Redesigning a minibinder against UPF0213 protein VPA1222

The target, VPA1222: MSESVEQHWSVYLIRNNRNALYCGVTNDIERRFKQHQLGKGAKALKGKGPLVLEWSTSFDSKVTAMRAEYFIKQLTKSKKEQLVELKALIAVDDNQQVMFESCSQS

The starting 85-residue minibinder: QPSPYKIYFKEGNVLIFLLRRGDKYYVTLQAKRNGRTYFYTERVSKRDGRRVYRLLKKAKSKKDLYAIVSFLAPIFKKLLDFALQ

A model of the two together, with the target as the first chain:
Amino acid sequence: MSESVEQHWSVYLIRNNRNALYCGVTNDIERRFKQHQLGKGAKALKGKGPLVLEWSTSFDSKVTAMRAEYFIKQLTKSKKEQLVELKALIAVDDNQQVMFESCSQS
Amino acid sequence: QPSPYKIYFKEGNVLIFLLRRGDKYYVTLQAKRNGRTYFYTERVSKRDGRRVYRLLKKAKSKKDLYAIVSFLAPIFKKLLDFALQ
Repeated sequence: MSESVEQHWSVYLIRNNRNALYCGVTNDIERRFKQHQLGKGAKALKGKGPLVLEWSTSFDSKVTAMRAEYFIKQLTKSKKEQLVELKALIAVDDNQQVMFESCSQS
Repeated sequence: QPSPYKIYFKEGNVLIFLLRRGDKYYVTLQAKRNGRTYFYTERVSKRDGRRVYRLLKKAKSKKDLYAIVSFLAPIFKKLLDFALQ
């Protein structure tokens, strides 16, 4: 059993007013999402409100989170939607390779 | 705003942790099996977050993991079962 105060690295998907999904990574999801909402974040999201934080997951290291962000950015919209709908999960293997894993065969 | 904090419990192939940022609470489960680690995070109510916090502080065994996930989204139990088979 352990307790600590530390930063988490999260990867997330934000939906804009055109129904597109933007992928980012941060160590403070609440602050970063607020920045995006205020038009002080990513250029791709400026003026595209209202914004919705549709999905996120946390990782135990920055490196893994950054690899996951890169991987998720390359996914098709359909696969990003499956993450949002909880029809798929992100997995990481022992070689730090990030994978998309469908949950359809529960 | 106070610094965010994390409290966690690890048992076998499972790591579960609670993150608080302001009045928002997030529960993450990492489940490792067959060389892969699966990640799932749920944003929970303040009430459930405080309950998870208390349970994590006392957690000592697999039974405690099941107690924690018993009132969270069903996917948590599925991942727990998957990892602890």

The binder's fourth strand pairs with the target's backbone at Ile90 and Val92. Its side chains meet target Thr57 and Phe59 on one face, and Leu86, Leu89 and Ala91 on the other. The target's acidic Glu30, Asp94 and Glu101 flank this largely nonpolar site.

The structures and binding effects here are all model predictions, and experiments might disagree. Each round makes replacements in the reference, meaning the best binder so far, and is compared with it.

Round 1 changes leucine 19 to glutamine and tyrosine 40 to leucine, and the predicted effect is strongly positive. On the second strand, Gln19 gives up leucine's packing against target His8. On the fourth, Leu40 keeps target Leu89 but releases Leu86, while binder Tyr38 and Glu42 pick up those two leucines, respectively. The smaller side chain may let its neighbors settle closer, though neither replacement is tested alone. Both enter the reference.

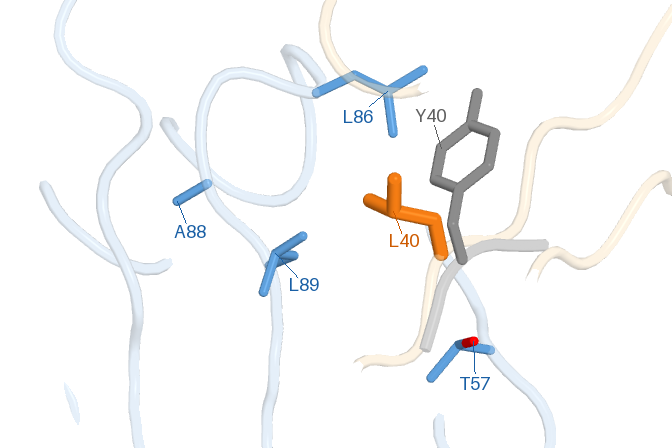
Tyrosine 40 to leucine near target Leu86 and Leu89, with the old side chain gray, the new one orange and target residues blue. Dashes in these pictures mark polar contacts in a single prediction; a bond that most other predictions lack is treated as absent in the text.

Round 2, tyrosine 38 to isoleucine with phenylalanine 39 to methionine, is predicted to be strongly deleterious. In the reference, Tyr38 covers target Leu89, Ala91 and Glu101, and Phe39 lies against target Phe59 and Val92. The variant cannot be placed reliably, suggesting that one or both rings anchor the paired strand.

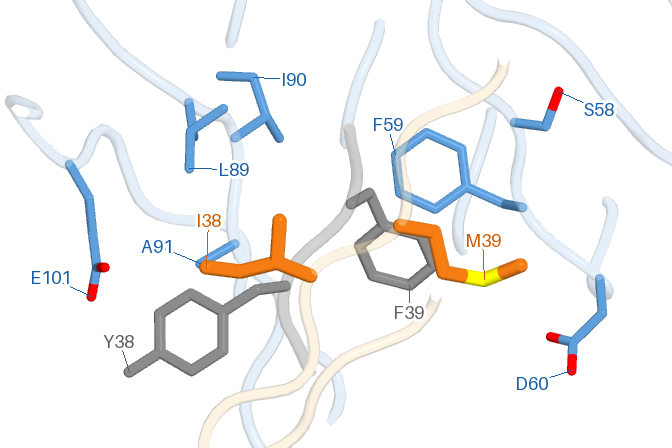
Tyrosine 38 to isoleucine and phenylalanine 39 to methionine, with target Phe59, Leu89 and Ala91.

Round 3 takes lysine 6 to asparagine and tyrosine 26 to phenylalanine, which is predicted to weaken binding. Loop residue Lys6 rests against target Glu6, whereas Asn6 only grazes that segment. Position 26, on the third strand, loses its hydroxyl but has little contact either way, so the cause is unclear.

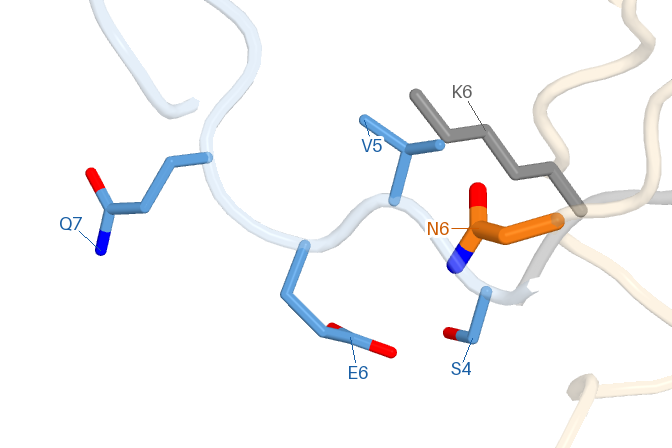
Lysine 6 to asparagine beside target Val5 and Glu6.

In round 4, tyrosine 26 to isoleucine and isoleucine 75 to methionine have a strongly negative predicted effect. Met75, in the third helix, keeps target Leu86, Leu89 and Cys103. Position 26 trades faint contact with target Leu53 and Ser56 for faint contact with Ile29 and Glu30. Losing the ring may matter, but these contacts hardly explain so large a drop.

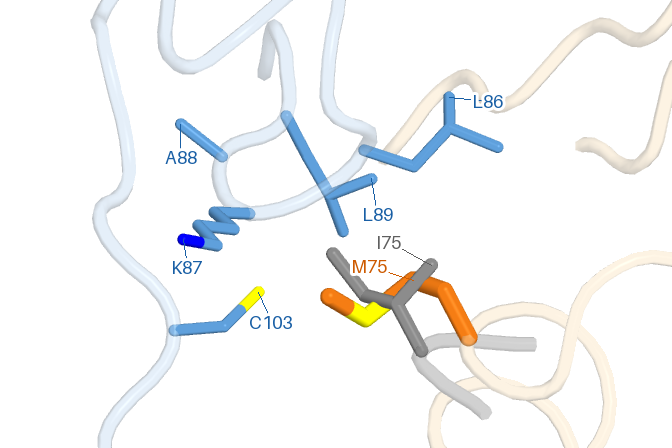
Isoleucine 75 to methionine among target Leu86, Leu89 and Cys103.

Round 5 pairs lysine 6 to asparagine with isoleucine 75 to glutamine and is predicted to be beneficial. Asn6 only brushes target Glu6. Gln75 keeps target Leu86 while letting go of Ala88, Leu89 and Cys103. Elsewhere, binder Phe39 reaches target Thr57, and binder Arg43 forms a salt bridge with target Glu30. Since Asn6 also appears in round 3, glutamine is the likelier contributor, perhaps suiting a partly exposed position. Both are carried forward.

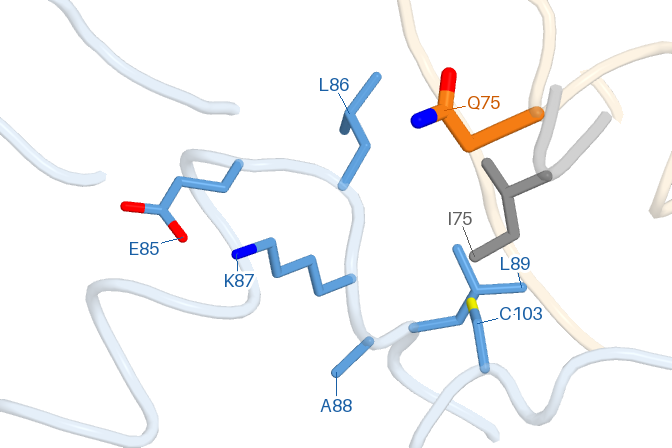
Isoleucine 75 to glutamine with target Leu86, Ala88, Leu89 and Cys103.

Round 6 changes arginine 21 to histidine and lysine 24 to arginine, and the predicted effect is negative. Both original residues lean on target Glu30. The binder now shifts, bringing His21 onto target Ile29 and Leu53, leaving Arg24 little contact and breaking binder Tyr26's hydrogen bond to Glu30. That rearrangement may be the cost.

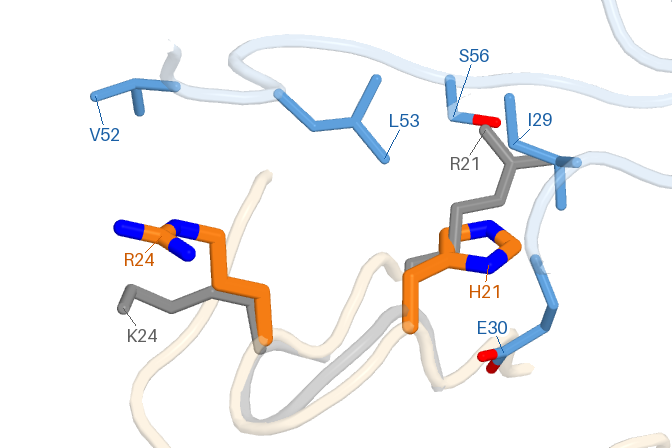
Arginine 21 to histidine and lysine 24 to arginine near target Ile29, Glu30 and Leu53, with the old binder overlaid on the new pose.

Round 7, arginine 36 to glutamate with alanine 73 to leucine, is predicted to weaken binding greatly. Arg36 lies on target Met99 and forms a salt bridge with Glu101, while Ala73 scarcely reaches target Leu86. No dependable arrangement emerges for the variant, plausibly because Glu36 is repelled by the acidic patch.

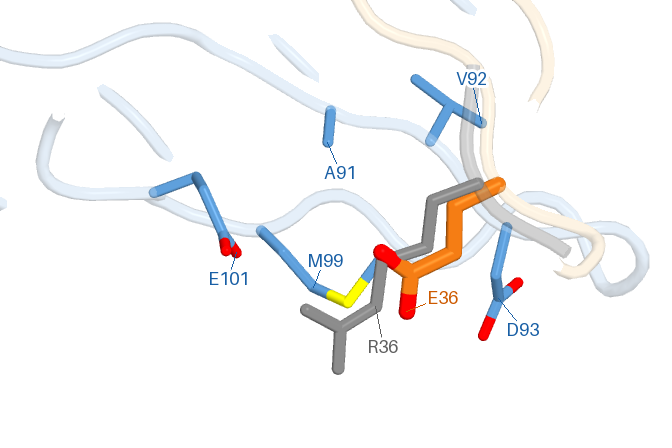
Arginine 36 to glutamate near target Asp93, Met99 and Glu101, with the variant overlaid on the reference pose.

Round 8 takes alanine 73 to isoleucine and glutamine 75 to tryptophan, a pair predicted to be deleterious. Ile73 still only skims target Leu86, and Trp75 leaves that leucine for target Cys103. Extra hydrophobic bulk seems to find no pocket here.

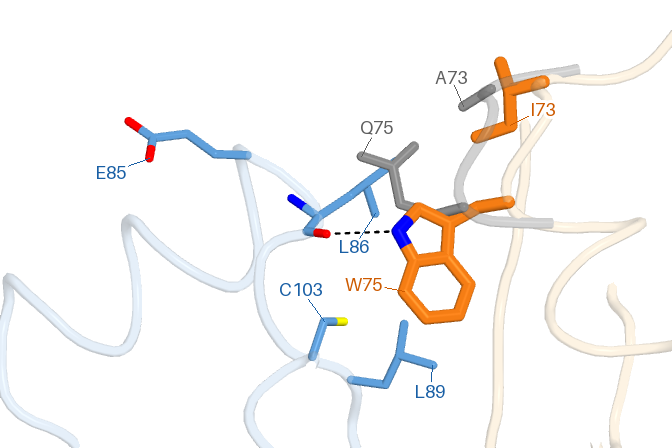
Alanine 73 to isoleucine and glutamine 75 to tryptophan near target Leu86 and Cys103.

For round 9, tyrosine 38 to glutamine and leucine 79 to isoleucine, the predicted effect is strongly negative. Both positions retain target Leu89, and Gln38 hydrogen-bonds to target Glu101, but it no longer covers Ala91. Binder Phe39 and Leu40 also lose packing. A hydrogen bond appears to be a poor substitute for the ring's broad surface.

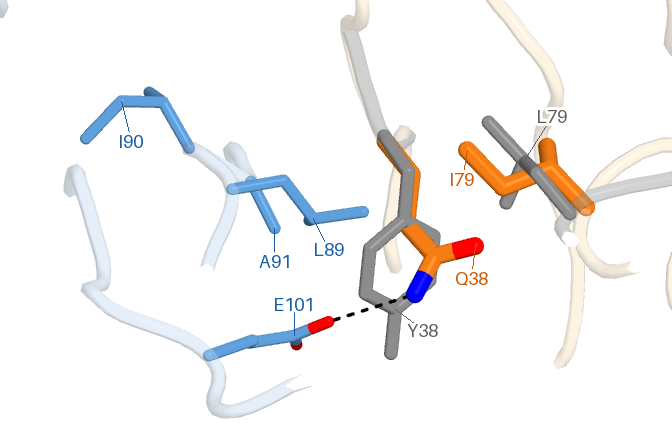
Tyrosine 38 to glutamine and leucine 79 to isoleucine with target Leu89, Ala91 and Glu101.

Round 10, tyrosine 38 to phenylalanine with lysine 78 to arginine, is predicted to be neutral. Phe38 preserves the packing on target Leu89, Ala91 and Glu101, suggesting that the hydroxyl is dispensable. Helix position 78 loses only a glancing contact with target Gln105. The reference stands.

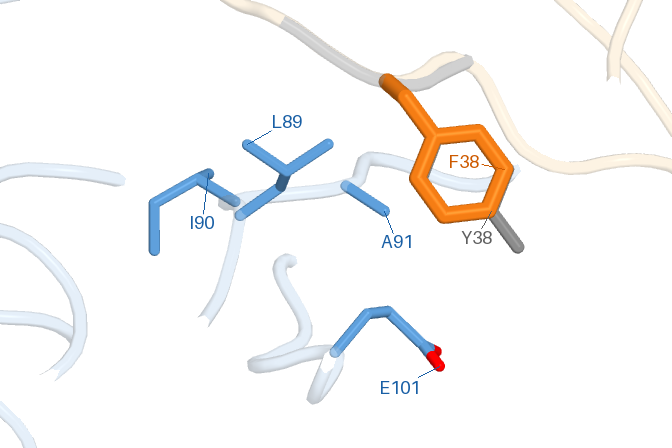
Tyrosine 38 to phenylalanine beside target Leu89, Ala91 and Glu101.

Round 11 changes asparagine 6 to arginine and glutamine 75 to glutamate, leaving predicted binding about the same. Arg6 gains target Val5 and a salt bridge with Asp60, while Glu75 stays on target Leu86. Exposed salt bridges often add little because water competes for the charges, which may apply here. Neither replacement is kept.

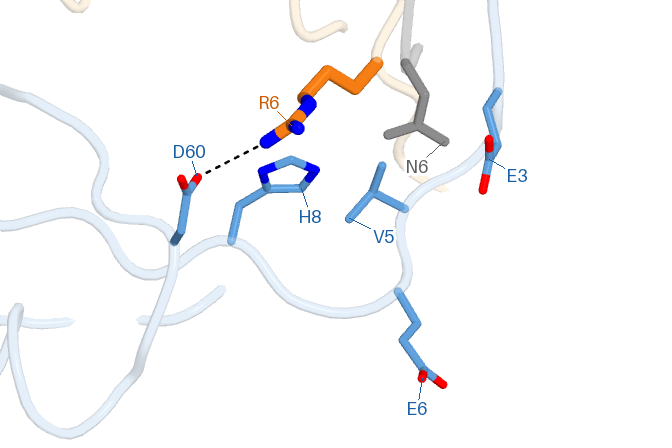
Asparagine 6 to arginine with target Val5 and Asp60.

Round 12 combines phenylalanine 39 to valine with threonine 41 to serine and is predicted to be strongly deleterious. In the reference, Phe39 spans target Thr57, Phe59 and Val92, and Thr41 hydrogen-bonds to that same threonine. The variant has no convincing placement, possibly because valine is too short to fill the ring's space.

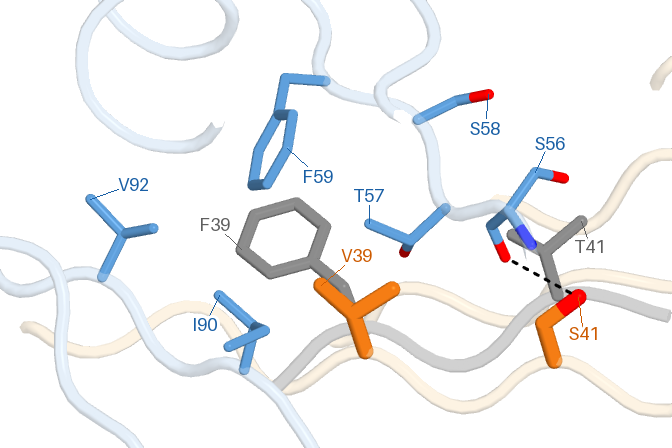
Phenylalanine 39 to valine and threonine 41 to serine with target Thr57, Phe59 and Val92.

In round 13, threonine 41 to serine and glutamine 75 to aspartate are predicted to weaken binding sharply. The original residues touch target Thr57 and Leu86, respectively, and the new complex is too uncertain to read. Aspartate is shorter and less suited to helices than the glutamate tolerated earlier, which might contribute.

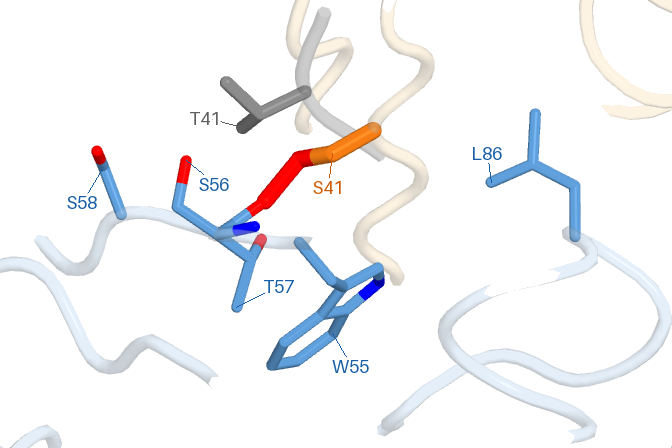
Threonine 41 to serine near target Ser56 and Thr57.

Round 14 takes glycine 35 to tyrosine and glutamine 75 to lysine, with a strongly negative predicted effect. Gly35 sits in the loop before the paired strand, just grazing target Val92, Asp93 and Asp94, while Gln75 rests on target Leu86. The variant's position is unresolved. The turn may need glycine's flexibility, though lysine could share the blame.

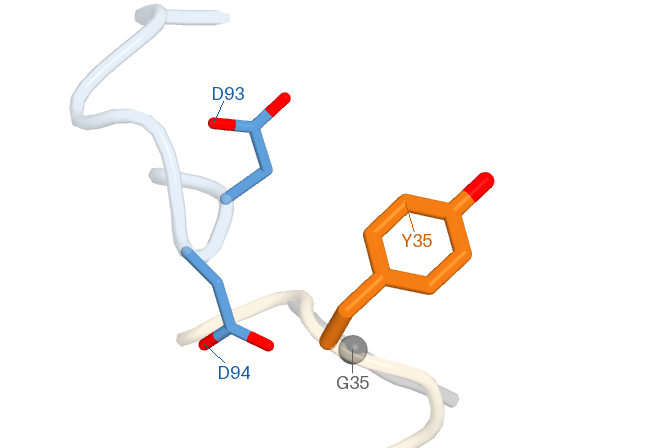
Glycine 35 to tyrosine near target Asp93 and Asp94, with the variant overlaid on the reference pose.

Round 15, arginine 21 to lysine with tyrosine 38 to isoleucine, is predicted to be strongly deleterious. Lys21 keeps target Glu30, but Ile38 misses target Ala91, and binder Phe39 and Leu79 lose target Thr57 and Leu89, respectively. This again points toward a need for a ring at 38.

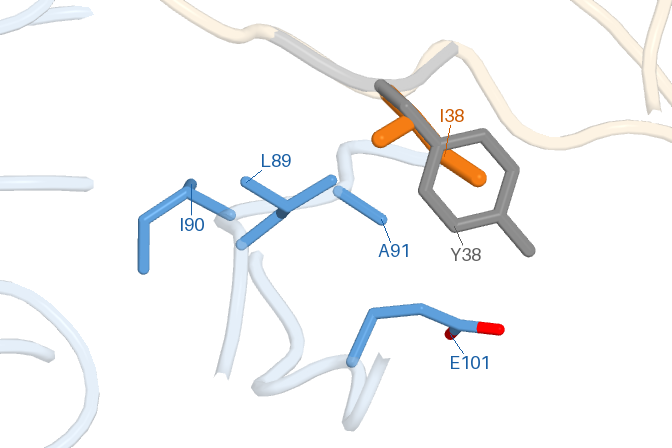
Tyrosine 38 to isoleucine with target Leu89, Ala91 and Glu101.

Round 16 changes arginine 21 to alanine and threonine 41 to serine, and is predicted to strengthen binding. Position 21 moves from target Glu30 to the nonpolar Ile29. Ser41 keeps the hydrogen bond to target Thr57, adds one to the Ser56 backbone and touches Trp55. Binder Gln19 gains hydrogen bonds to target Ser10 and Ser56, while binder Lys24 and Tyr26 lose interactions with Glu30. Smaller side chains may let the sheets approach more closely. Both join the reference, and serine's earlier setbacks now appear to depend on its partners.

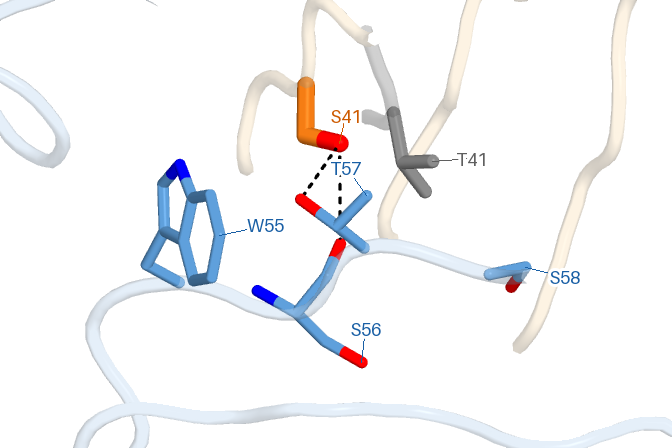
Threonine 41 to serine beside target Trp55, Ser56 and Thr57.

For round 17, tyrosine 26 to lysine and phenylalanine 76 to serine, the predicted effect is strongly negative. Tyr26 by now lies across target Leu53, Trp55 and Ser56 and hydrogen-bonds to the Leu53 backbone, whereas Lys26 holds only Ser56. Ser76 loses a marginal contact with target Leu86. Removing these rings may cost both interface packing and support within the binder.

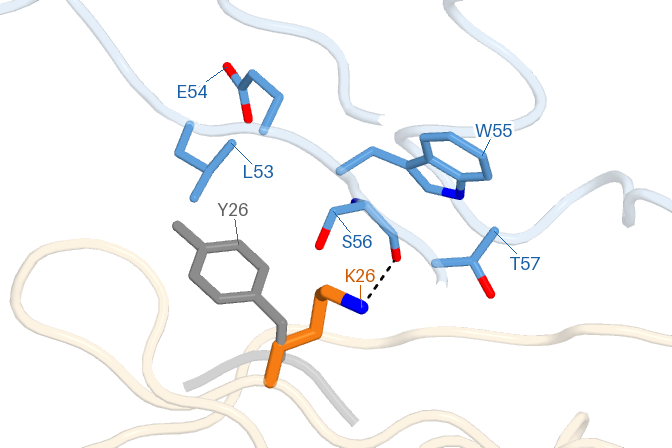
Tyrosine 26 to lysine with target Leu53, Trp55 and Ser56.

The best design comes from round 16 and carries Asn6, Gln19, Ala21, Leu40, Ser41 and Gln75. Its interface is modelled with confidence, and its predicted binding is far better than that of the starting design.

Its sequence: QPSPYNIYFKEGNVLIFLQRAGDKYYVTLQAKRNGRTYFLSERVSKRDGRRVYRLLKKAKSKKDLYAIVSFLAPQFKKLLDFALQ

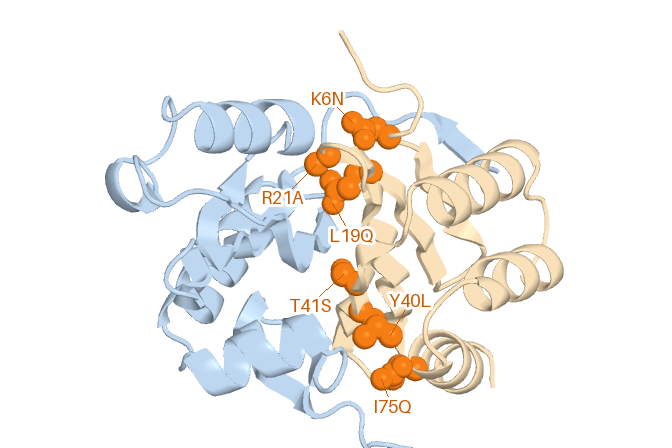
The final complex, with the target pale blue, the binder pale orange and side chains that differ from the start as orange spheres.

The predictions favor a binder whose Thr37 and Phe39 pair with the target's backbone at Val92 and Ile90. They favor tyrosine or phenylalanine at 38 over target Leu89 and Ala91, phenylalanine at 39 against target Phe59 and Val92, and the positive charges of Lys32 and Arg36 facing target Asp94 and Glu101. Around this core, the preferred combination has leucine at 40, tyrosine at 26, small residues at 21 and 41, glutamine at 19 to reach the target's serines, and a long polar side chain at 75.

Because replacements come in pairs, individual preferences remain inferences. With that caution, the predictions argue against removing the rings at 26, 38 or 39, reversing the charge at 36, crowding the turn at 35, or placing a bulky hydrophobic residue, aspartate or lysine at 75.